Antibody Fv variants against a DUF2188 domain-containing protein

Target, the DUF2188 domain-containing protein: MPWTKSDYPDAMKNLSTEDRNKAIDIANSLLKEGYEEGRAISIAIATAKDRGNGSGDSEYHVLPHPNGWSVRKTDAEQASFTFDTKEKALEKAKDLLHNKGGRLVIHTKEGDIQEHREY

Starting antibody: VH: QITLKESGPTLVKPTQTLTLTCTVSGFSEDAYDVHWIRQPPGKALEWLGVIFYNGRPHYNAAFMSRLTITKDNSKNQVVLTMNNMDPVDTATYYCARFVRFFDTVDYWGQGTLVTVSS VL: DIQMTQSPSSLSASVGDRVTITCKASQDTGYDVAWYQQKPGKAPKLLIYDTEPKVTGVPDRFSGSGYGTDFTFTISSLQPEDIATYFCQQETYSPWTFGQGTKLEIK

The predicted pose of the binder on its target:
């Protein structure tokens, strides 16, 4: 059953519009190839969020880290950089994204998402 | 199940244009970013550029003036075009996909050696 | 562009030896450095990403460490099948750049 921008799985509801549109296209392609629906959705979400290196679709987070702040790729277990202050982490994240393009997700000290930026 | 295979000429004369095709197959070919990377004999790998799933390319600035990467999802193909070939462009050319979710894995084509000689 | 400089460019060692290859980046790359193995006539094979984590199936004898500009790749006990050229790569900045490689041979 083909998904659309207006009729998509609940699992995709928290994706950005860009990631969700990509995930919809991937899921429909996998369904056409005969994948089980749940597996197609899971693969599609993971694939839509995979930006690759050197891409204009890079996504980094600036978030709390023990004894400071980190710059981390979305879903990465290991930080790309760690810093003792948020200001340093933000400066590095901006430097990366001016070079690569993409998105920045800025968190509060408590870990909540504070802001999204595009580059 | 994801496979990539480079095809195109193996011998090109200086000043000619190289065209290589990367044929992608697997369970979601049109959803991938595809990279082009080359390796001159006995030398380091050189990243040439990428074409994203949505068809937008991003090039290494060193090659940008003579490099074009395009994507044809109806044929599951990514095409590299490089103008004004020179003997220093002699290299094995790879297309590749890099995965960094669930399992970290690379998919590389087997490579095709392109010799540029007069 | 970030230059990745490997040391040494070639290395001879005996089976069972500890082998260490270093890679120096011209700018701060954080942890986003990978290590590849390449055998003659074959495409590179990813062994280590983000400095330390190993790809599934990579033997325990392989390890990586470092941060920023200085990175180390180690084979704790060299095996005959480890004959290859090894490359570092930074994924932090575009363009991706690779070390020139270290050719590893058995004495």

The site spans helices, strands and loops. Initially, the heavy chain lies against target residues including Ile26, Leu30 and Ile43, while the light chain meets Lys73, the Ser80–Phe81 strand and the helix bearing Lys100. Antibody residues are labelled heavy or light, all others are the target's, and numbering is sequential along each chain. All structures and outcomes are a model's estimates, not measurements.

Should light p.Ser94Lys be expected to bind worse than the starting design?

Prediction: No, better, and it becomes the working design. This CDR-L3 residue keeps its backbone hydrogen bond to Asn99 and adds a salt bridge to Asp57. The charge pairing may help, although the pose also shifts.

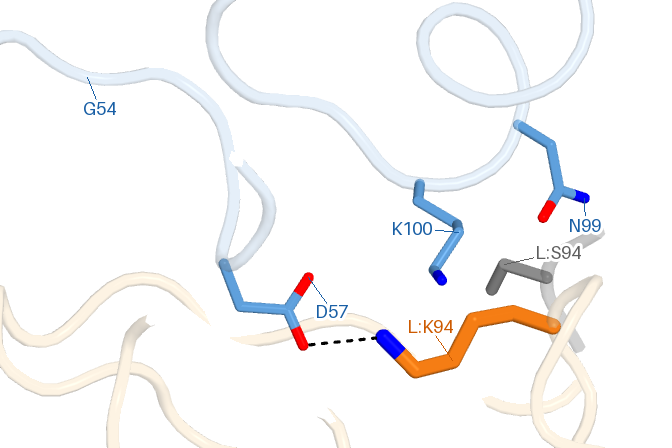
Light p.Ser94Lys near Asp57 and Asn99, with the old side chain gray, the new one orange and target residues blue. Dashes in these pictures mark polar contacts in a single prediction; only those that persist from model to model count as bonds in the text.

Does heavy p.Arg56Leu improve or worsen predicted binding?

Prediction: It worsens it greatly. The CDR-H2 arginine only grazes Gly54 and Ser55, yet with leucine the complex cannot be modelled confidently. Such slight contacts do not explain the loss.

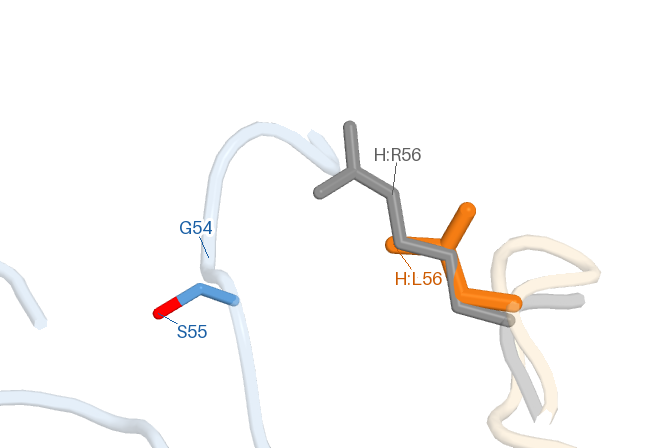
Heavy p.Arg56Leu, overlaid on the earlier pose near Gly54 and Ser55.

Would heavy p.Phe27Leu/p.Asp30Lys strengthen the modelled grip?

Prediction: No, it weakens it sharply. In CDR-H1, heavy Phe27 brushes Ser29 and Glu33, and heavy Asp30 brushes Thr47. The variant has no reliable pose, and neither edit can be blamed alone.

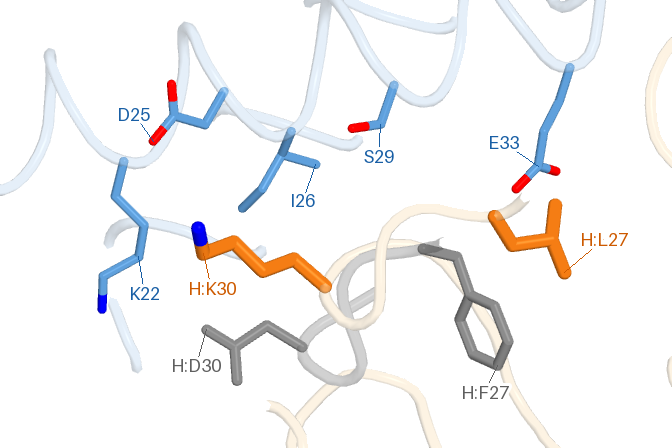
Heavy p.Phe27Leu/p.Asp30Lys near Lys22, Ile26, Ser29 and Glu33.

Following heavy p.Asp33Leu, how does the antibody compare with the working design?

Prediction: It should bind better, and the edit is kept. The CDR-H1 aspartate sits close to the likewise negative Asp57, whereas leucine packs against that residue, probably replacing repulsion with useful contact. Light Thr92 also gains a backbone hydrogen bond to Lys100.

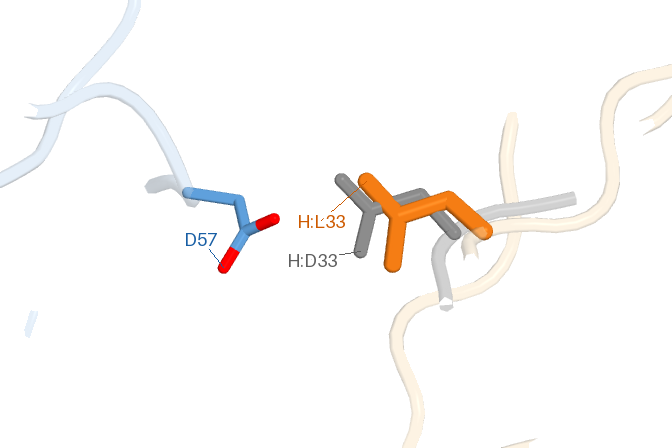
Heavy p.Asp33Leu beside Asp57.

Is light p.Asp32Arg/p.Thr92Lys expected to bind worse than the working design?

Prediction: Yes, far worse. Light Asp32 in CDR-L1 forms a salt bridge with Lys73 and a hydrogen bond to Ser80, while light Thr92 in CDR-L3 rests on Phe81. No dependable pose remains, plausibly because the new positive charges face Lys73 and Lys100.

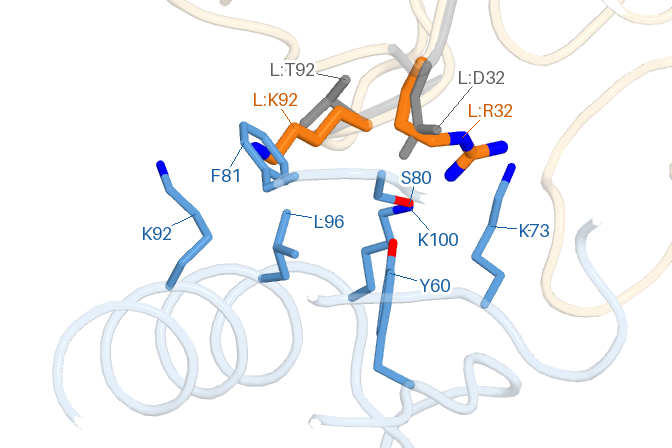
Light p.Asp32Arg/p.Thr92Lys, overlaid on the earlier pose near Lys73, Ser80, Phe81 and Lys100.

Does heavy p.Ser28Asp help or harm predicted binding?

Prediction: Neither; it looks neutral, and the working design stands. This CDR-H1 position trades faint contact with Ser29 and Glu33 for faint contact with Ile26 and Ser29. Heavy Asp30 gains a salt bridge to Lys22, without evident benefit.

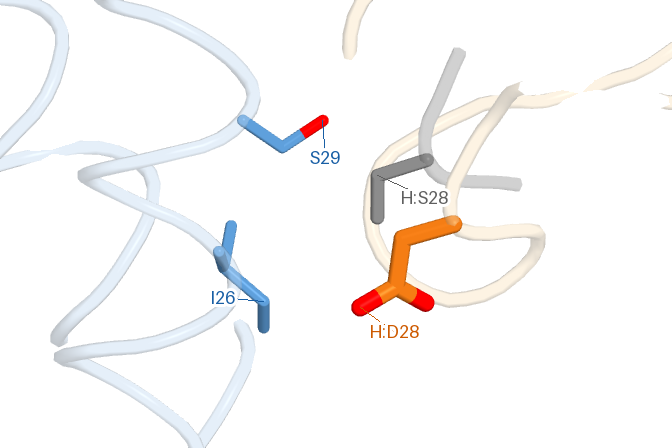
Heavy p.Ser28Asp near Ile26 and Ser29.

Would heavy p.Ser28Asp/light p.Lys94Ser tighten the modelled grip?

Prediction: Yes, it strengthens binding, and both edits are kept. In the working design, light Lys94 lies against Asn99 and Lys100 and no longer bridges to Asp57. Serine preserves the backbone bond to Asn99, and light Trp96 gains packing against Lys100. Since heavy Asp28 alone is neutral, serine appears to make the difference in this setting, perhaps by removing bulk and positive charge beside Lys100.

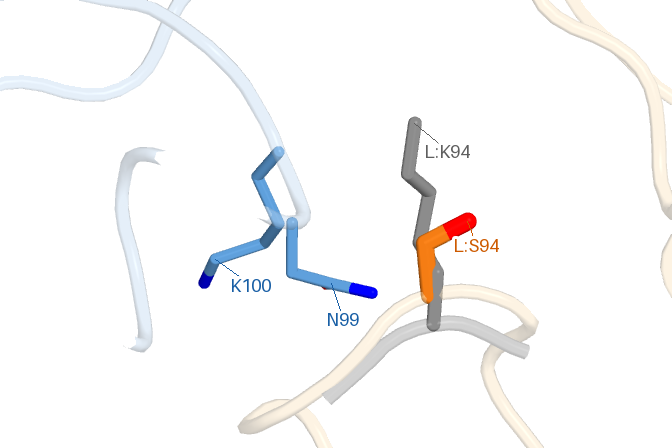
Light p.Lys94Ser near Asn99 and Lys100.

After light p.Glu91Gln, how does the antibody compare with the working design?

Prediction: It should bind far worse. Glutamine at this CDR-L3 position keeps the backbone bond to Lys100 but loses the salt bridge to Lys73. The side chains are similar in size, so charge probably matters. Heavy Phe102 also leaves Lys73, while Ser80 loses its backbone bond with light Tyr31 and its packing with light Asp32.

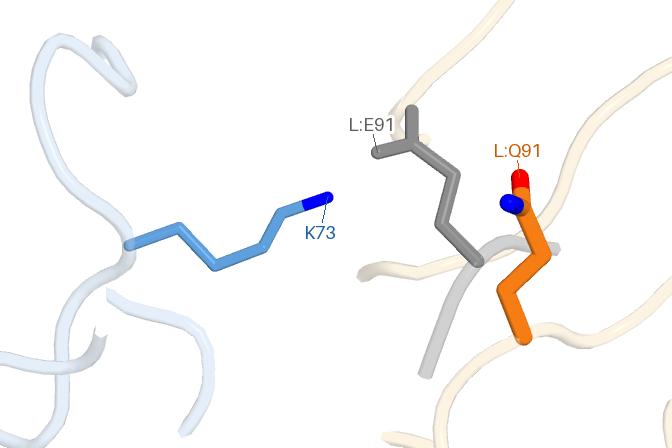
Light p.Glu91Gln beside Lys73.

Is heavy p.Phe27Ile/p.Asp103Ile predicted to bind worse than the working design?

Prediction: Yes, much worse. Heavy Phe27 only skims Glu33, but heavy Asp103 in CDR-H3 forms a salt bridge with Lys100. Isoleucine cannot pair with that charge, which may be why the pose becomes uncertain, although this trial does not separate the edits.

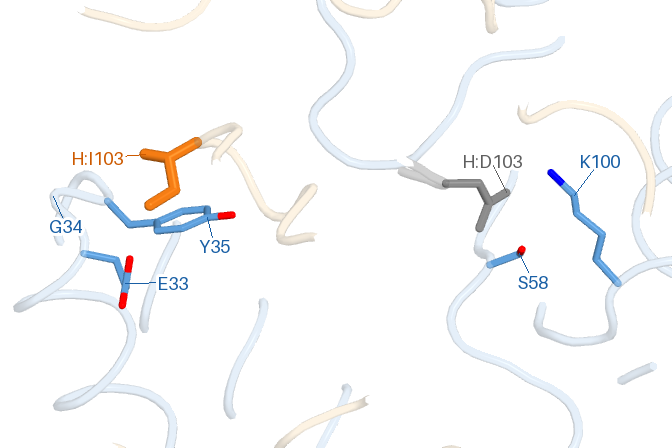
Heavy p.Asp103Ile, overlaid on the earlier pose with Glu33, Ser58 and Lys100.

Is modelled binding improved or worsened by heavy p.Gly26Ala?

Prediction: It is greatly worsened. The CDR-H1 glycine just reaches Glu33, alanine makes no lasting contact, and heavy Phe102 loses its packing on Lys73. The loop may need a backbone shape that glycine allows, but the contacts do not establish this.

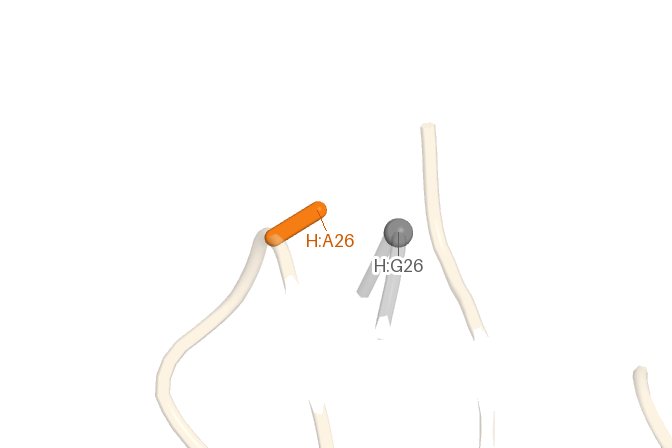
Heavy p.Gly26Ala, with no target residue close enough to draw.

Would heavy p.Leu33Phe/p.Tyr107Asp strengthen the predicted hold on the target?

Prediction: No, it weakens it severely. Heavy Leu33 packs against Asp57, heavy Tyr107 in CDR-H3 has no consistent target contact, and the variant cannot be placed reliably. Either crowding by phenylalanine or a disturbed CDR-H3 could be responsible.

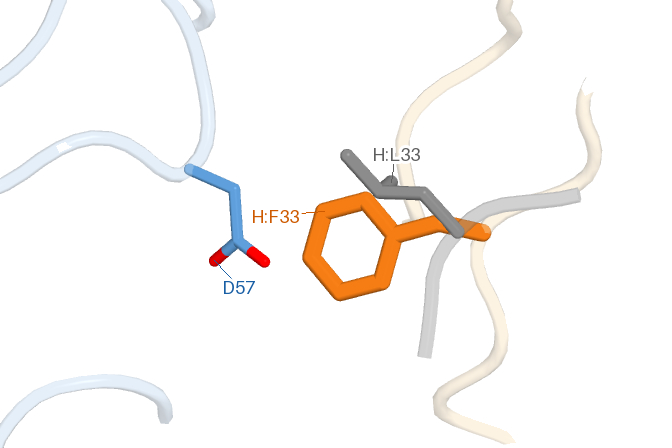
Heavy p.Leu33Phe, overlaid on the earlier pose beside Asp57.

With heavy p.Phe102Ala/light p.Asp32Phe, how does the antibody compare with the working design?

Prediction: It should bind much worse. Heavy Phe102 in CDR-H3 covers Lys73 and Ala76, whereas alanine offers only a backbone bond to Lys73. Light Phe32 packs against Tyr60, Lys73 and Ser80 but lacks the aspartate's salt bridge and hydrogen bond, and light Tyr31 loses its bond to Ser80. New contacts from heavy Phe101 to Thr47, Asp57 and Arg103 apparently do not compensate.

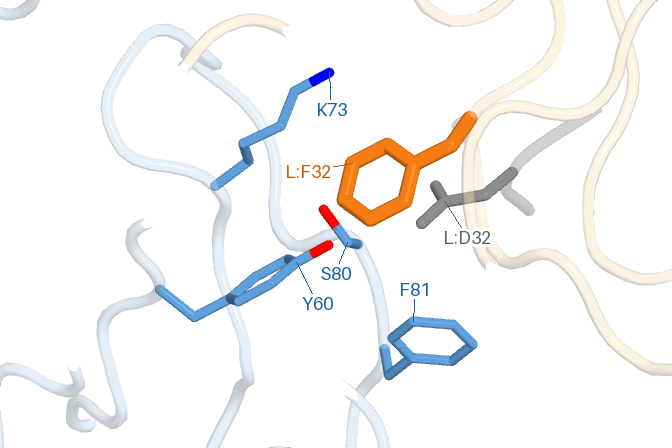
Light p.Asp32Phe near Tyr60, Lys73 and Ser80.

Should light p.Tyr93Thr be expected to bind worse than the working design?

Prediction: Yes, far worse. The CDR-L3 tyrosine hydrogen-bonds to Lys92 and Asp95 and lies against Asp95, Leu96 and Asn99. Threonine merely grazes Asn99, and seems too short to span this helical face.

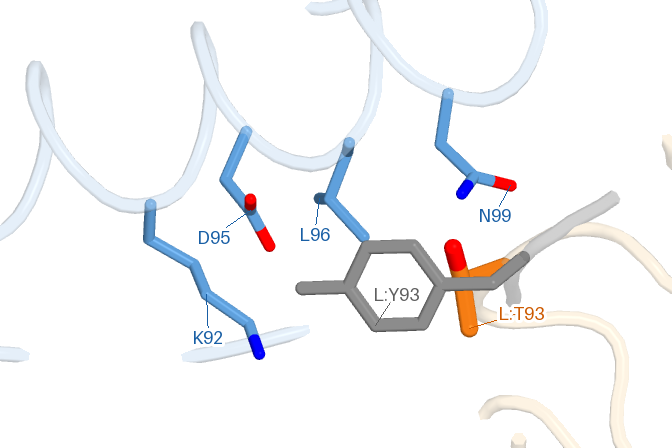
Light p.Tyr93Thr near Lys92, Asp95, Leu96 and Asn99.

Does light p.Ser94Leu improve or worsen computed binding?

Prediction: It worsens it. Leucine retains the backbone bond to Asn99 and packs against Lys100, but light Trp96 comes off Lys100 and heavy Phe102 comes off Lys73. As with lysine here, a larger side chain may compete with the tryptophan.

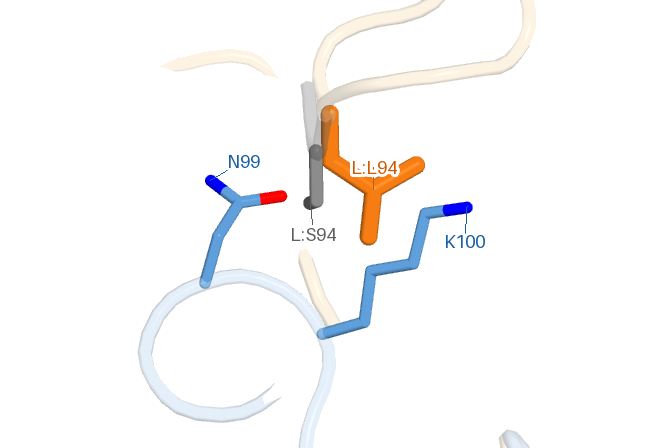
Light p.Ser94Leu near Asn99 and Lys100.

Would heavy p.Asp30Val/light p.Trp96Gln strengthen the modelled grip?

Prediction: No, it weakens it greatly. Heavy Asp30 lightly touches Lys22, Ile26 and Thr47, and valine settles against Ile26. In CDR-L3, glutamine gives up the tryptophan's contact with Lys100. Although heavy Arg100 gains contact with Asp50, Lys100 loses its bond to light Thr92, and Lys73 loses both the heavy Phe102 packing and the light Glu91 salt bridge. Disruption around both lysines is a likely cause, though neither edit is isolated.

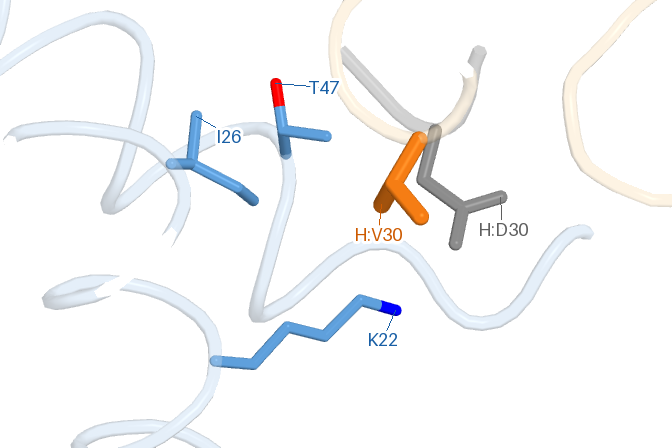
Heavy p.Asp30Val near Lys22, Ile26 and Thr47.

Following light p.Asp28Gly/p.Gly30Ala, how does the antibody compare with the working design?

Prediction: It should bind far worse. In CDR-L1, light Asp28 rests on Phe81 and light Gly30 brushes Ser80 and Phe81. The variant has no trustworthy pose, perhaps because relocating a glycine reshapes the loop.

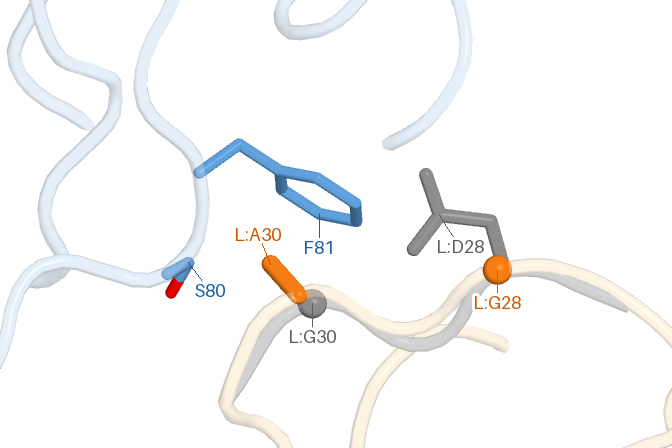
Light p.Asp28Gly/p.Gly30Ala, overlaid on the earlier pose near Ser80 and Phe81.

The best design carries heavy p.Ser28Asp/p.Asp33Leu, has serine again at light position 94, and is predicted to bind far better than the start: VH: QITLKESGPTLVKPTQTLTLTCTVSGFDEDAYLVHWIRQPPGKALEWLGVIFYNGRPHYNAAFMSRLTITKDNSKNQVVLTMNNMDPVDTATYYCARFVRFFDTVDYWGQGTLVTVSS VL: DIQMTQSPSSLSASVGDRVTITCKASQDTGYDVAWYQQKPGKAPKLLIYDTEPKVTGVPDRFSGSGYGTDFTFTISSLQPEDIATYFCQQETYSPWTFGQGTKLEIK

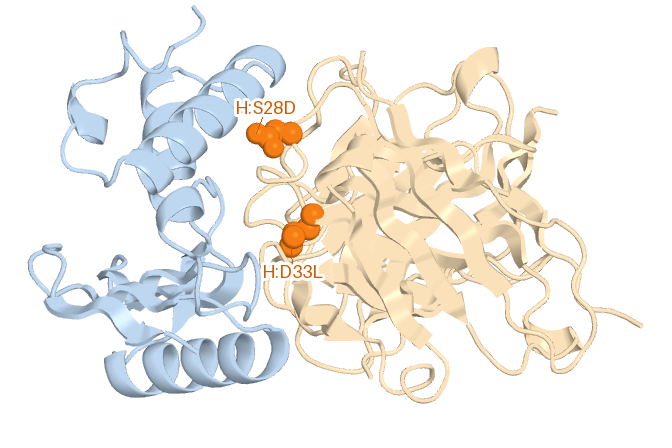
The final complex, with the target pale blue, the antibody pale orange and side chains that differ from the start as orange spheres.

The predictions favor acidic and aromatic partners for two target lysines. Lys73 pairs with light Asp32, light Asp50 and light Glu91 and packs against heavy Phe102, while Lys100 pairs with heavy Asp103 and packs against light Trp96. Single edits most directly support a negative charge at light 91, tyrosine at light 93, and leucine over aspartate at heavy 33, opposite Asp57. In the final setting, a small serine suits light 94.

The predictions disfavor removing those acids or rings, adding positive charge near the lysines, and disturbing CDR-L1 along Ser80 and Phe81. They also favor keeping heavy Gly26 and heavy Arg56, where slight target contact does not mean freedom to substitute.